# Mutating an antibody Fv against liver-type fatty acid-binding protein

Target, liver-type fatty acid-binding protein: MAFTGRWETETQEGYVEFCKLLGIPDDVIEKGRDYKLITEVTQDGNSITWTQLYPANHKVSNSFTIGVESDMETIGGKKFKATVNMEGGKLTTTFPNYHHTSEIVGGKLVETSKAGSVVLKRTSKKM

Starting Fv: VH: QVQLQESGPGLVKPSQTLSLTCSFSGFSLSHIVFGIGWIRQPSGKGLEWLAYIFGDDDENYNPSLKSRLTISKDTSKNQVSLKITSVTAADTAVYFCARALEFLPFYWGQGTLVTVSS VL: DIQMTQSTSSLSASVGDRVTITCRASQRINNYLAWYQQKPGKAVKLLIYYASSLRSGVPSRFSGSGSGTDYTLTISSLQQEDFATYFCQQHYNDHSTFGQGTKLEIK

Co-folded model of the target and the binder:
């Protein structure tokens, strides 16, 4: 419900295992291990803008309406379509081989990414 | 450990369909930002991207060749295949497969030579 | 399409030289620029991505720089094993275009 805010990553449980499953090179894994991603969210009813701030002033911003298929883009410029649904205060997005959720737990943004049996859990504090 | 190995017919006659296979290990093709790409290089020439396939089954093709290209994956065999229809001598090249983060091929196979000749 | 231009097709140099290879994009690519090394009979090797990020296992004599449309690969002190062909590539959009290559030859 109240996703609006500026969120700073504090923990990434399962990060190394998740990256290795995806075949990410060890040097990229190490650079991202301790990176504190900044996530800026603006929510106005069912309209959400989700912005992620990466190193070297790179950012990606996606605007979507809950329940409506929207055009989206990754930080690397890959375009895709996704429908983000809201269920019990949890934002969910499902792909054939990948599931993502976002929720507020104890005042923190908790994002869970699942590919097969491997789970990445990112917890971010409000700034 | 990430590994990719191309295999192909070596020699194909003009007008036939060229079929290539990339066998991979050390990773899962499951996330929307990671893919397998095919890149080719004619002798003494530059690199030309052909197609990508991603973990969400999204397929991207070089628009100049799109009508002749089909990329597919078989996750049970850890393989990605590329078909090129109606080949000519211009399709003679070394063909590489590569693991990519979005559109950055960061692990490459050794390549396989395909010659189109009568 | 974003066209990538390497204005120099071949370059002669000696061991110990400082070598600079340039690459120009037809539009801004926000530092999504990679450099590759290719030797006959070897897999293509990614050296630098994101304009200046050095891949693990690549010698520190290699560096990348640039912004906007103009990018540079520098080898600070050329070694015998560095004689190869070098390609730039934009990784900003889904068309994955490469420069024509610059062949670095022994003088």
């Amino acid at each position: 419900m109240a996703f609006t805010g500026r969120w700073e990553t504090e923990t990434q449980e399962g990060y190394v295992e998740f990256c290795k499953l995806l075949g990410i090179p060890d040097d990229v894994i190490e650079k991202g291990r301790d990176y504190k991603l900044i996530t800026e969210v603006t929510q106005d009813g069912n309209s959400i803008t989700w912005t992620q701030l990466y190193p070297a002033n790179h950012k990606v911003s996606n605007s979507f309406t809950i329940g409506v298929e929207s055009d989206m883009e990754t930080i690397g410029g890959k375009k895709f379509k996704a429908t983000v649904n809201m269920e019990g205060g949890k934002l969910t997005t499902t792909f054939p081989n990948y599931h993502h959720t976002s929720e507020i737990v104890g005042g923190k943004l908790v994002e869970t990414s699942k590919a097969g049996s491997v789970v990445l859990k990112r917890t971010s504090k409000k700034m | 450990q990430v590994q990719l190995q191309e295999s192909g017919p070596g020699l194909v006659k003009p007008s036939q369909t060229l079929s290539l296979t990339c066998s991979f290990s050390g990773f899962s093709l499951s996330h929307i930002v990671f893919g397998i790409g095919w890149i080719r290089q004619p002798s003494g020439k530059g690199l030309e991207w052909l197609a990508y396939i991603f973990g969400d089954d999204d397929e991207n093709y070089n628009p100049s060749l799109k009508s002749r290209l089909t990329i597919s994956k078989d996750t049970s065999k850890n393989q990605v295949s590329l078909k090129i229809t109606s080949v000519t001598a211009a399709d003679t090249a070394v063909y590489f497969c590569a693991r990519a983060l979005e559109f950055l091929p960061f692990y490459w196979g050794q390549g396989t030579l395909v010659t189109v000749s009568s | 399409d974003i066209q990538m231009t390497q204005s120099t097709s071949s370059l002669s140099a000696s061991v110990g030289d400082r070598v600079t290879i340039t690459c120009r994009a037809s539009q801004r690519i926000n530092n999504y620029l990679a450099w590759y090394q290719q030797k006959p009979g070897k897999a293509v090797k990614l050296l630098i991505y994101y304009a200046s990020s050095l891949r693990s296992g690549v010698p520190s004599r290699f560096s990348g720089s640039g912004s906007g449309t103009d990018y540079t690969l520098t080898i600070s002190s050329l070694q015998q094993e560095d004689f190869a062909t070098y390609f730039c590539q934009q990784h900003y959009n889904d068309h994955s275009t490469f420069g024509q290559g610059t062949k670095l030859e022994i003088k």

The site included a helix-and-loop stretch of the target from Leu21 to Lys31, a strand-and-loop segment from Thr74 to Phe80, and His58 and Asn97. Binder residues are marked HC (heavy chain) or LC (light chain), and unmarked residues belong to the target. Numbering is sequential along each chain and follows no antibody scheme.

All structures and outcomes here were computed, not measured, and real binding may differ. Each mutant was made from the running best and compared with it.

## 1. HC glycine 26 to glutamine, LC arginine 55 to serine

HC Gly26 in CDR-H1 only grazed Lys20 and Gly23, while LC Arg55 in CDR-L2 formed a salt bridge with Asp27. Binding was modelled for the pair of mutations, which hurt it.

HC Gln26 remained peripheral, and LC Ser55 made no lasting contact. Losing the charge pair was the likely cost, although the mutations were not separated.

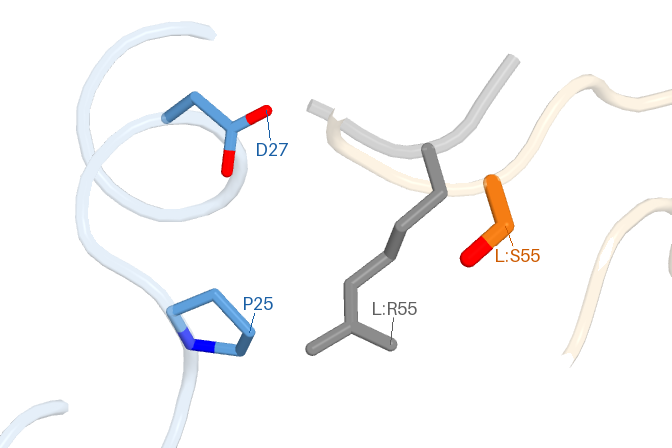
LC arginine 55 to serine near Pro25 and Asp27, with the old side chain gray, the new one orange and target residues blue. Each close-up shows one of several predicted models, with close polar atoms joined by dashes; a bond that most other predictions lack is treated as absent in the text.

## 2. LC asparagine 31 to threonine

LC Asn31 in CDR-L1 only brushed His58. Predicted binding after the change to threonine was better than that of the starting design, and this mutant became the running best.

LC Thr31 hydrogen-bonded to His58, and LC Tyr49 gained a hydrogen bond to Asp27 and contact with Val28. The short, branched threonine may have held its hydroxyl well placed for the imidazole.

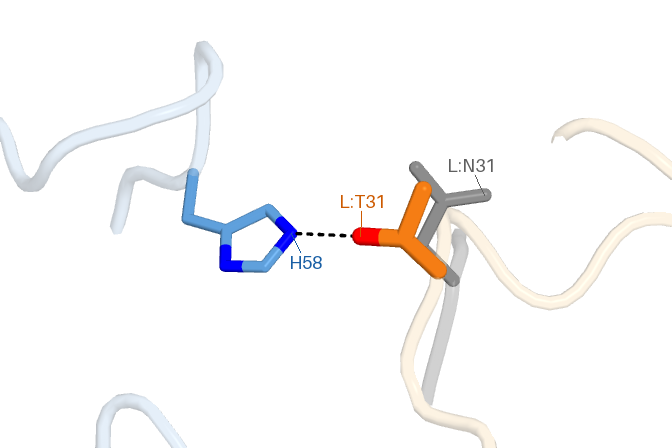
LC asparagine 31 to threonine beside His58.

## 3. HC phenylalanine 103 to asparagine

HC Phe103 lay against Gly77 and Lys78. This CDR-H3 mutation was predicted to weaken binding greatly.

HC Asn103 hydrogen-bonded to the Gly76 backbone, but the packing was gone, as was the bond from LC Tyr49 to Asp27. A small amide apparently could not replace a broad ring covering a glycine and the lysine's hydrocarbon stem.

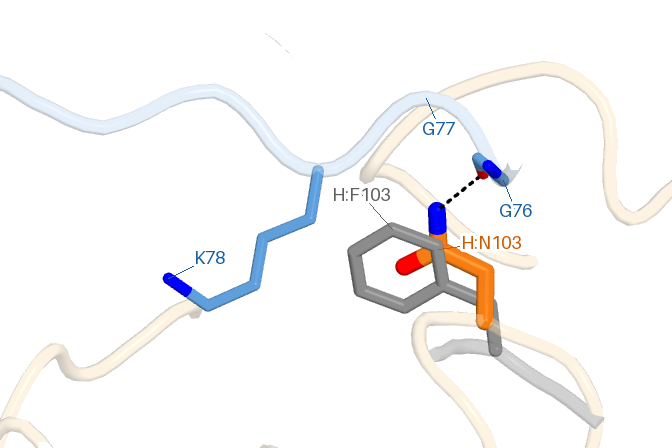
HC phenylalanine 103 to asparagine, with Gly76, Gly77 and Lys78.

## 4. HC aspartate 58 to glutamine, LC tyrosine 49 to glutamine

HC Asp58 in CDR-H2 formed a salt bridge with Lys78. The framework residue LC Tyr49 hydrogen-bonded to Asp27 and touched Val28 and Lys31. After both mutations, the binder was expected to hold the target about as tightly as the running best did.

HC Gln58 still met Lys78, now through a hydrogen bond, whereas LC Gln49 had no steady partner. New contacts between HC Arg99 and Gly23 may have offset the losses.

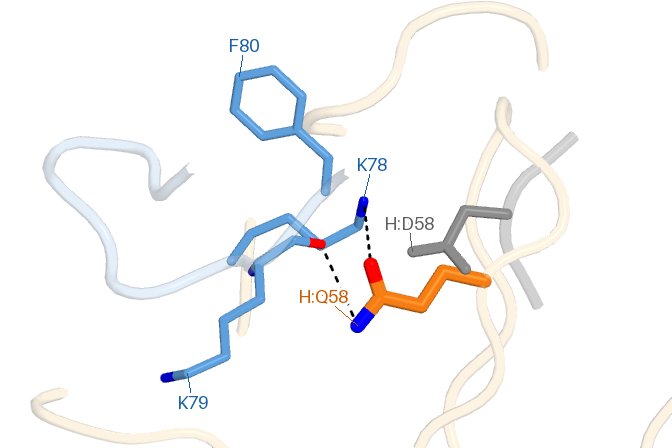
HC aspartate 58 to glutamine, with Lys78, Lys79 and Phe80.

## 5. HC phenylalanine 54 to isoleucine, HC glycine 55 to phenylalanine

In CDR-H2 of the running best, HC Phe54 rested on Lys78 and HC Gly55 had no stable contact. The two mutations seemed to leave predicted affinity lower.

Neither new residue engaged the target consistently. The binder shifted, gaining contacts around Leu22 and Pro25 and losing some with Thr74, Phe80 and Tyr98. Either removing the ring from Lys78 or replacing a flexible glycine could have been responsible.

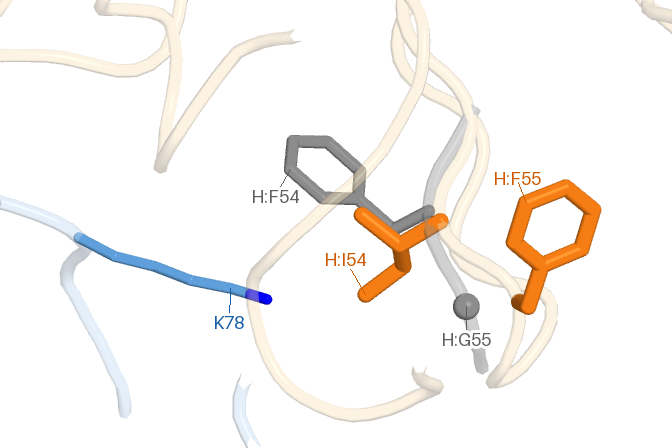
HC phenylalanine 54 to isoleucine and glycine 55 to phenylalanine near Lys78, with the old binder laid onto the new pose.

## 6. HC glutamate 102 to phenylalanine, HC phenylalanine 106 to tyrosine

In CDR-H3, HC Glu102 hydrogen-bonded to Thr74 and the Gly76 backbone, and HC Phe106 sat on Pro25. Binding was computed for the double mutation, which neither helped nor hurt.

HC Phe102 lay across Thr74, Ile75, Gly76 and Lys78, while HC Tyr106 stayed on Pro25. Added nonpolar contact plausibly made up for the lost hydrogen bonds.

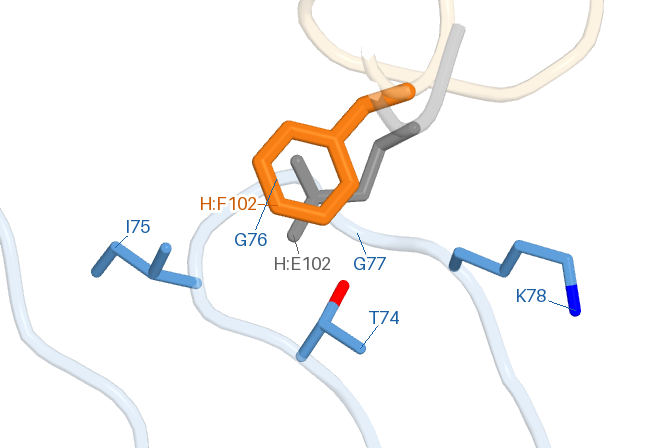
HC glutamate 102 to phenylalanine beside the stretch from Thr74 to Lys78.

## 7. HC phenylalanine 103 to leucine, LC asparagine 30 to serine

HC Phe103 covered Gly77 and Lys78, and the backbone of LC Asn30 in CDR-L1 hydrogen-bonded to His58. Modelled binding after these mutations was far worse than that of the running best.

HC Leu103 made no steady contact, and LC Ser30 scarcely reached His58. Together with mutant 3, this suggested that HC position 103 needed a flat ring as well as hydrophobicity, though the LC mutation may have contributed.

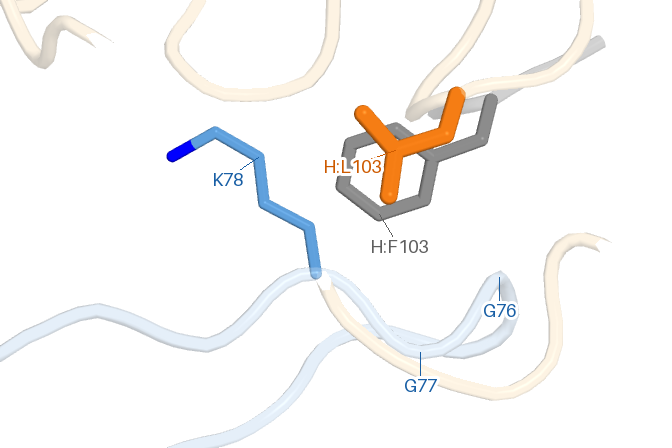
HC phenylalanine 103 to leucine, with Gly76, Gly77 and Lys78.

## 8. LC arginine 55 to tryptophan

LC Arg55 touched Pro25 and paired with the charge of Asp27. Tryptophan at this CDR-L2 position was predicted to weaken binding.

The indole met Pro25 and Val28, but the salt bridge disappeared and HC Phe106 lost contact with Pro25. As with serine in mutant 1, the likely problem was the missing positive charge opposite Asp27.

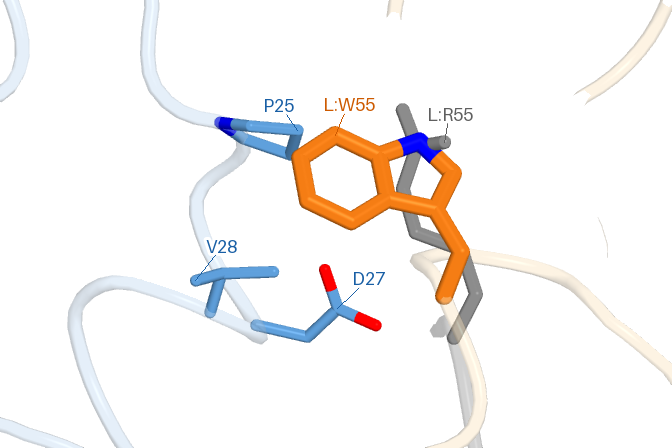
LC arginine 55 to tryptophan, with Pro25, Asp27 and Val28.

## 9. HC phenylalanine 34 to isoleucine, HC phenylalanine 106 to histidine

HC Phe34 in CDR-H1 leaned on Leu22 and Ile24, and HC Phe106 on Pro25. After both mutations, the binder was predicted to hold the target far more tightly, and this mutant became the running best.

HC Ile34 met Gly23, and HC His106 stayed on Pro25. HC Arg99 moved its hydrogen bond from the backbone of Leu22 to that of Gly23, and HC Leu101 reached Val28. Less bulk may have let the loops settle against the helical stretch, but neither mutation was tested alone.

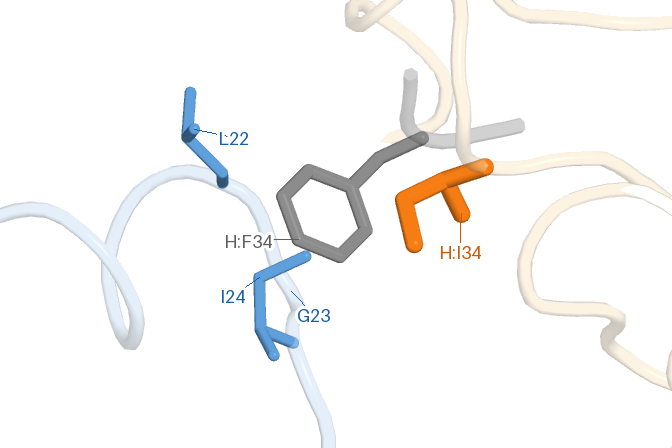
HC phenylalanine 34 to isoleucine, with Leu22, Gly23 and Ile24.

## 10. LC tyrosine 32 to arginine, LC leucine 54 to tryptophan

LC Tyr32 in CDR-L1 lay against His58 and hydrogen-bonded to the Ile75 backbone, while LC Leu54 in CDR-L2 skimmed Lys31. The mutations appeared to leave computed affinity where it was.

LC Arg32 hydrogen-bonded to both of the tyrosine's partners, probably filling the same role. The LC Trp54 backbone bonded to Lys31, although other packing on that lysine was lost.

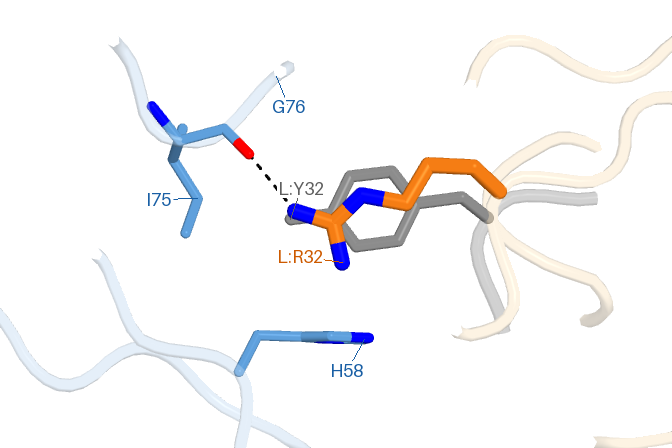
LC tyrosine 32 to arginine, with His58, Ile75 and Gly76.

## 11. HC serine 30 to lysine, HC histidine 31 to phenylalanine

In CDR-H1, the HC Ser30 backbone hydrogen-bonded to Asn97, and HC His31 touched Leu22. Binding was modelled for the two mutations, which helped it, and both were carried forward.

HC Lys30 kept the backbone bond and also lay against Asn97. HC Phe31 contacted Leu21, Leu22, Asn97 and Ala115. This largely nonpolar patch probably suited a phenyl ring better than an imidazole, though the gain belonged to the pair.

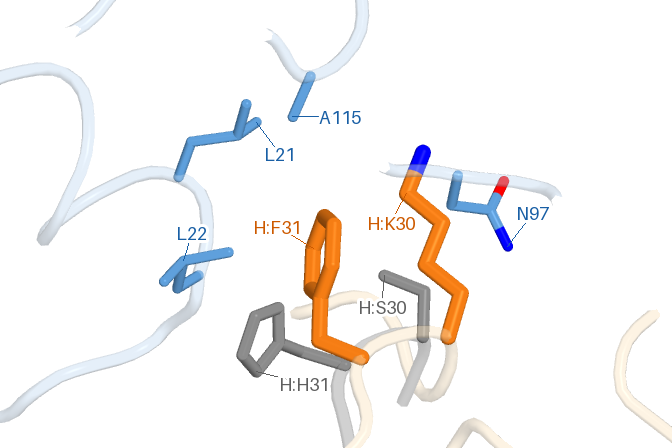
HC histidine 31 to phenylalanine and serine 30 to lysine, with Leu21, Leu22, Asn97 and Ala115.

## 12. LC tyrosine 32 to arginine, LC aspartate 94 to arginine

LC Tyr32 still contacted His58 and the Ile75 backbone, whereas LC Asp94 in CDR-L3 had no regular partner on the target. Predicted binding after these mutations was on par with that of the running best.

LC Arg32 again hydrogen-bonded to His58 and Ile75. LC Arg94 remained unengaged, which probably explained why reversing its charge was tolerated.

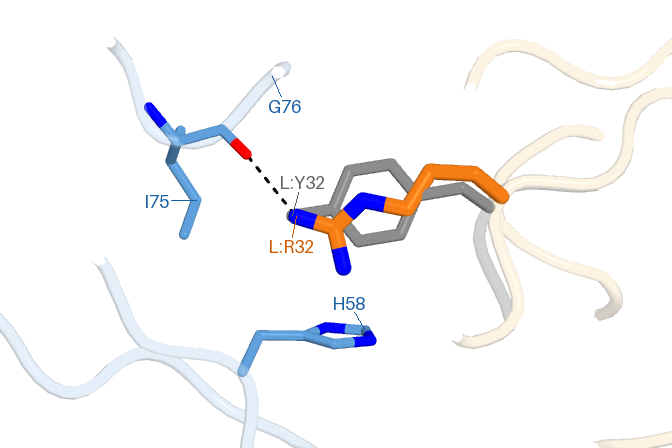
LC tyrosine 32 to arginine beside His58, Ile75 and Gly76.

## 13. HC phenylalanine 31 to isoleucine, HC phenylalanine 103 to isoleucine

HC Phe31 sat among Leu21, Leu22, Asn97 and Ala115, and HC Phe103 over Gly77 and Lys78. Replacing both rings was predicted to weaken binding severely.

The mutant could not be placed reliably on the target, so no contacts could explain the result. It agreed with the earlier losses at HC position 103, but each mutation's share was unknown.

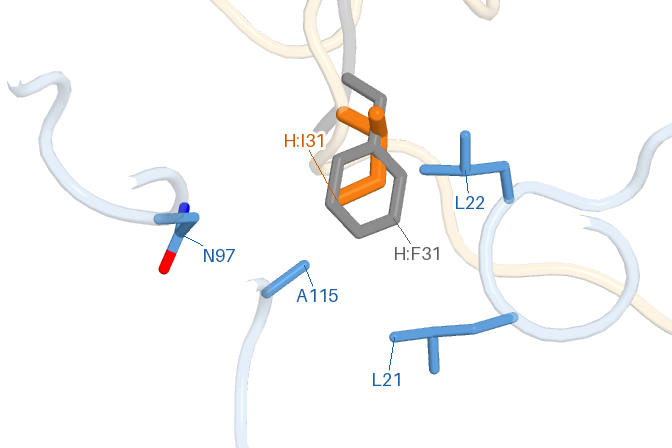
HC phenylalanine 31 to isoleucine, with Leu21, Leu22, Asn97 and Ala115.

## 14. HC isoleucine 32 to tryptophan, LC serine 53 to glutamate

HC Ile32 in CDR-H1 rested against Phe80, and LC Ser53 in CDR-L2 against Lys31. The pair seemed to leave modelled affinity lower.

LC Glu53 gained a salt bridge with Lys31. HC Trp32 contacted Leu22, Lys78 and Tyr98 instead of Phe80, while HC Lys30 lost Asn97 and HC Val33 lost Thr74. The large indole may have displaced CDR-H1, outweighing the new charge pair.

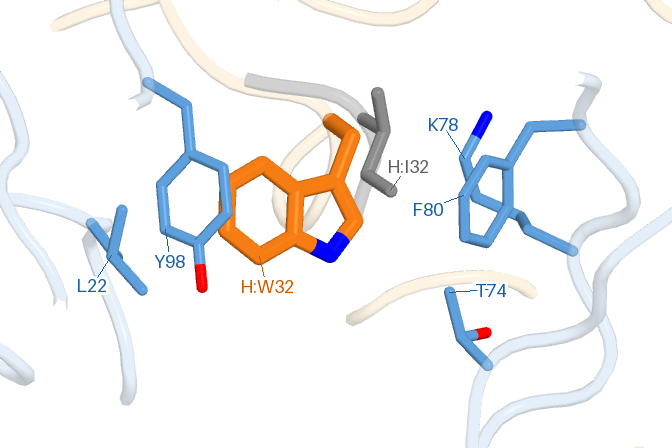
HC isoleucine 32 to tryptophan, with Leu22, Thr74, Lys78, Phe80 and Tyr98.

## 15. HC phenylalanine 54 to tryptophan, HC histidine 106 to phenylalanine

HC Phe54 lay on Lys78, and HC His106 on Pro25. After these mutations, the binder was expected to grip the target about as tightly as the running best did.

HC Trp54 kept the Lys78 contact, and HC Phe106 touched Pro25 and Val28. Both positions apparently accepted one aromatic ring in place of another.

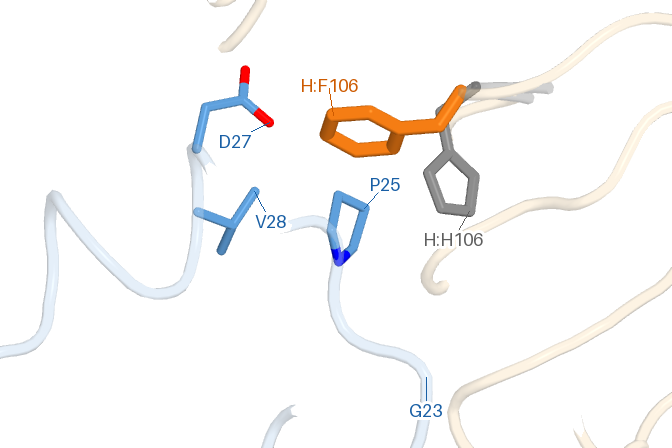
HC histidine 106 to phenylalanine, with Gly23, Pro25, Asp27 and Val28.

## 16. HC valine 33 to isoleucine

HC Val33 in CDR-H1 touched Thr74. Binding was computed for the change to isoleucine, which neither helped nor hurt.

HC Ile33 retained Thr74 and also reached Ile24. One extra carbon probably buried too little surface to matter.

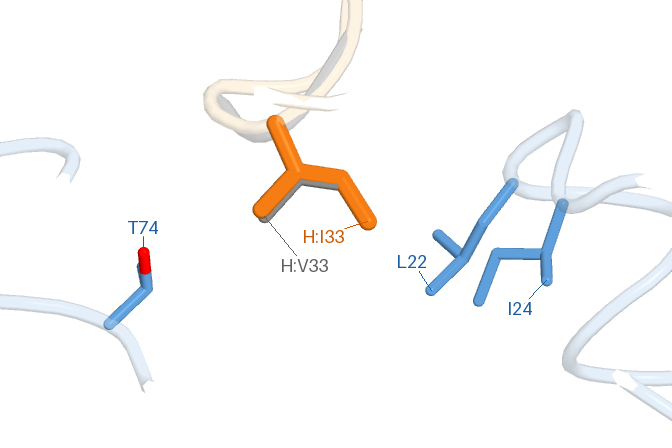
HC valine 33 to isoleucine, with Leu22, Ile24 and Thr74.

## 17. HC lysine 30 to serine, HC histidine 106 to phenylalanine

HC Lys30 lay against Asn97 and bonded to it through the backbone, while HC His106 touched Pro25. Predicted binding after restoring both starting residues was on par with that of the running best.

HC Ser30 kept the backbone bond, and HC Phe106 met Pro25 and Val28. This hinted that HC Ile34 and HC Phe31 mattered most in mutants 9 and 11, unless the two reversions had cancelled each other.

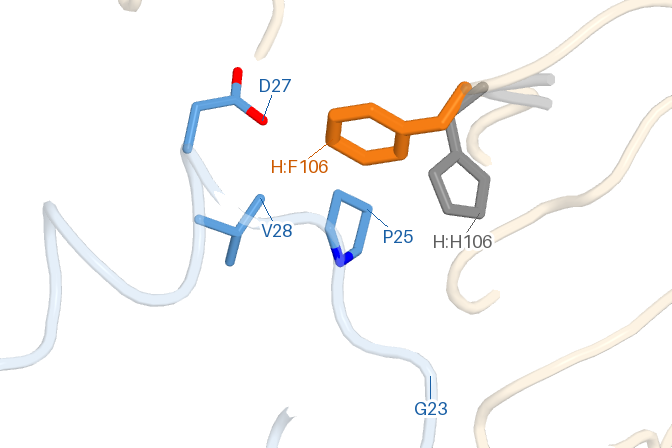
HC histidine 106 to phenylalanine beside Gly23, Pro25, Asp27 and Val28.

## The best design

The overall best was mutant 11: VH: QVQLQESGPGLVKPSQTLSLTCSFSGFSLKFIVIGIGWIRQPSGKGLEWLAYIFGDDDENYNPSLKSRLTISKDTSKNQVSLKITSVTAADTAVYFCARALEFLPHYWGQGTLVTVSS VL: DIQMTQSTSSLSASVGDRVTITCRASQRINTYLAWYQQKPGKAVKLLIYYASSLRSGVPSRFSGSGSGTDYTLTISSLQQEDFATYFCQQHYNDHSTFGQGTKLEIK

It carried LC asparagine 31 to threonine, HC serine 30 to lysine, HC histidine 31 to phenylalanine, HC phenylalanine 34 to isoleucine and HC phenylalanine 106 to histidine. Its predicted binding was far better than that of the starting Fv, and its interface was modelled with confidence.

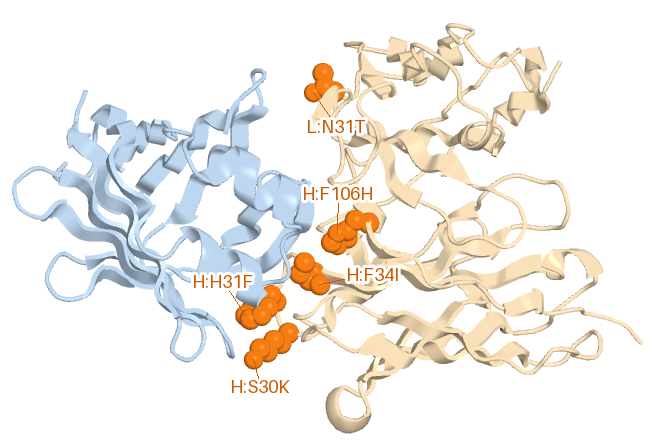
The final complex, with the target pale blue, the binder pale orange and side chains that differ from the start as orange spheres.

## What the target wanted from a binder

The predictions most clearly favored keeping HC Phe103 over Gly77 and Lys78, keeping the positive LC Arg55 opposite Asp27, and placing a small hydrogen-bonding threonine at LC position 31 beside His58. Paired mutations also pointed to a phenyl ring at HC position 31 against Leu21, Leu22 and Ala115, medium-sized aliphatic residues at HC positions 32 and 34, and an aromatic residue at HC position 54 on Lys78.

There was more freedom at HC positions 30, 33, 58, 102 and 106 and at LC position 32, where the replacements preserved contact. The predictions argued against removing the ring at HC position 103 or the charge at LC position 55 and, less certainly, against large aromatic residues at HC positions 32 and 55.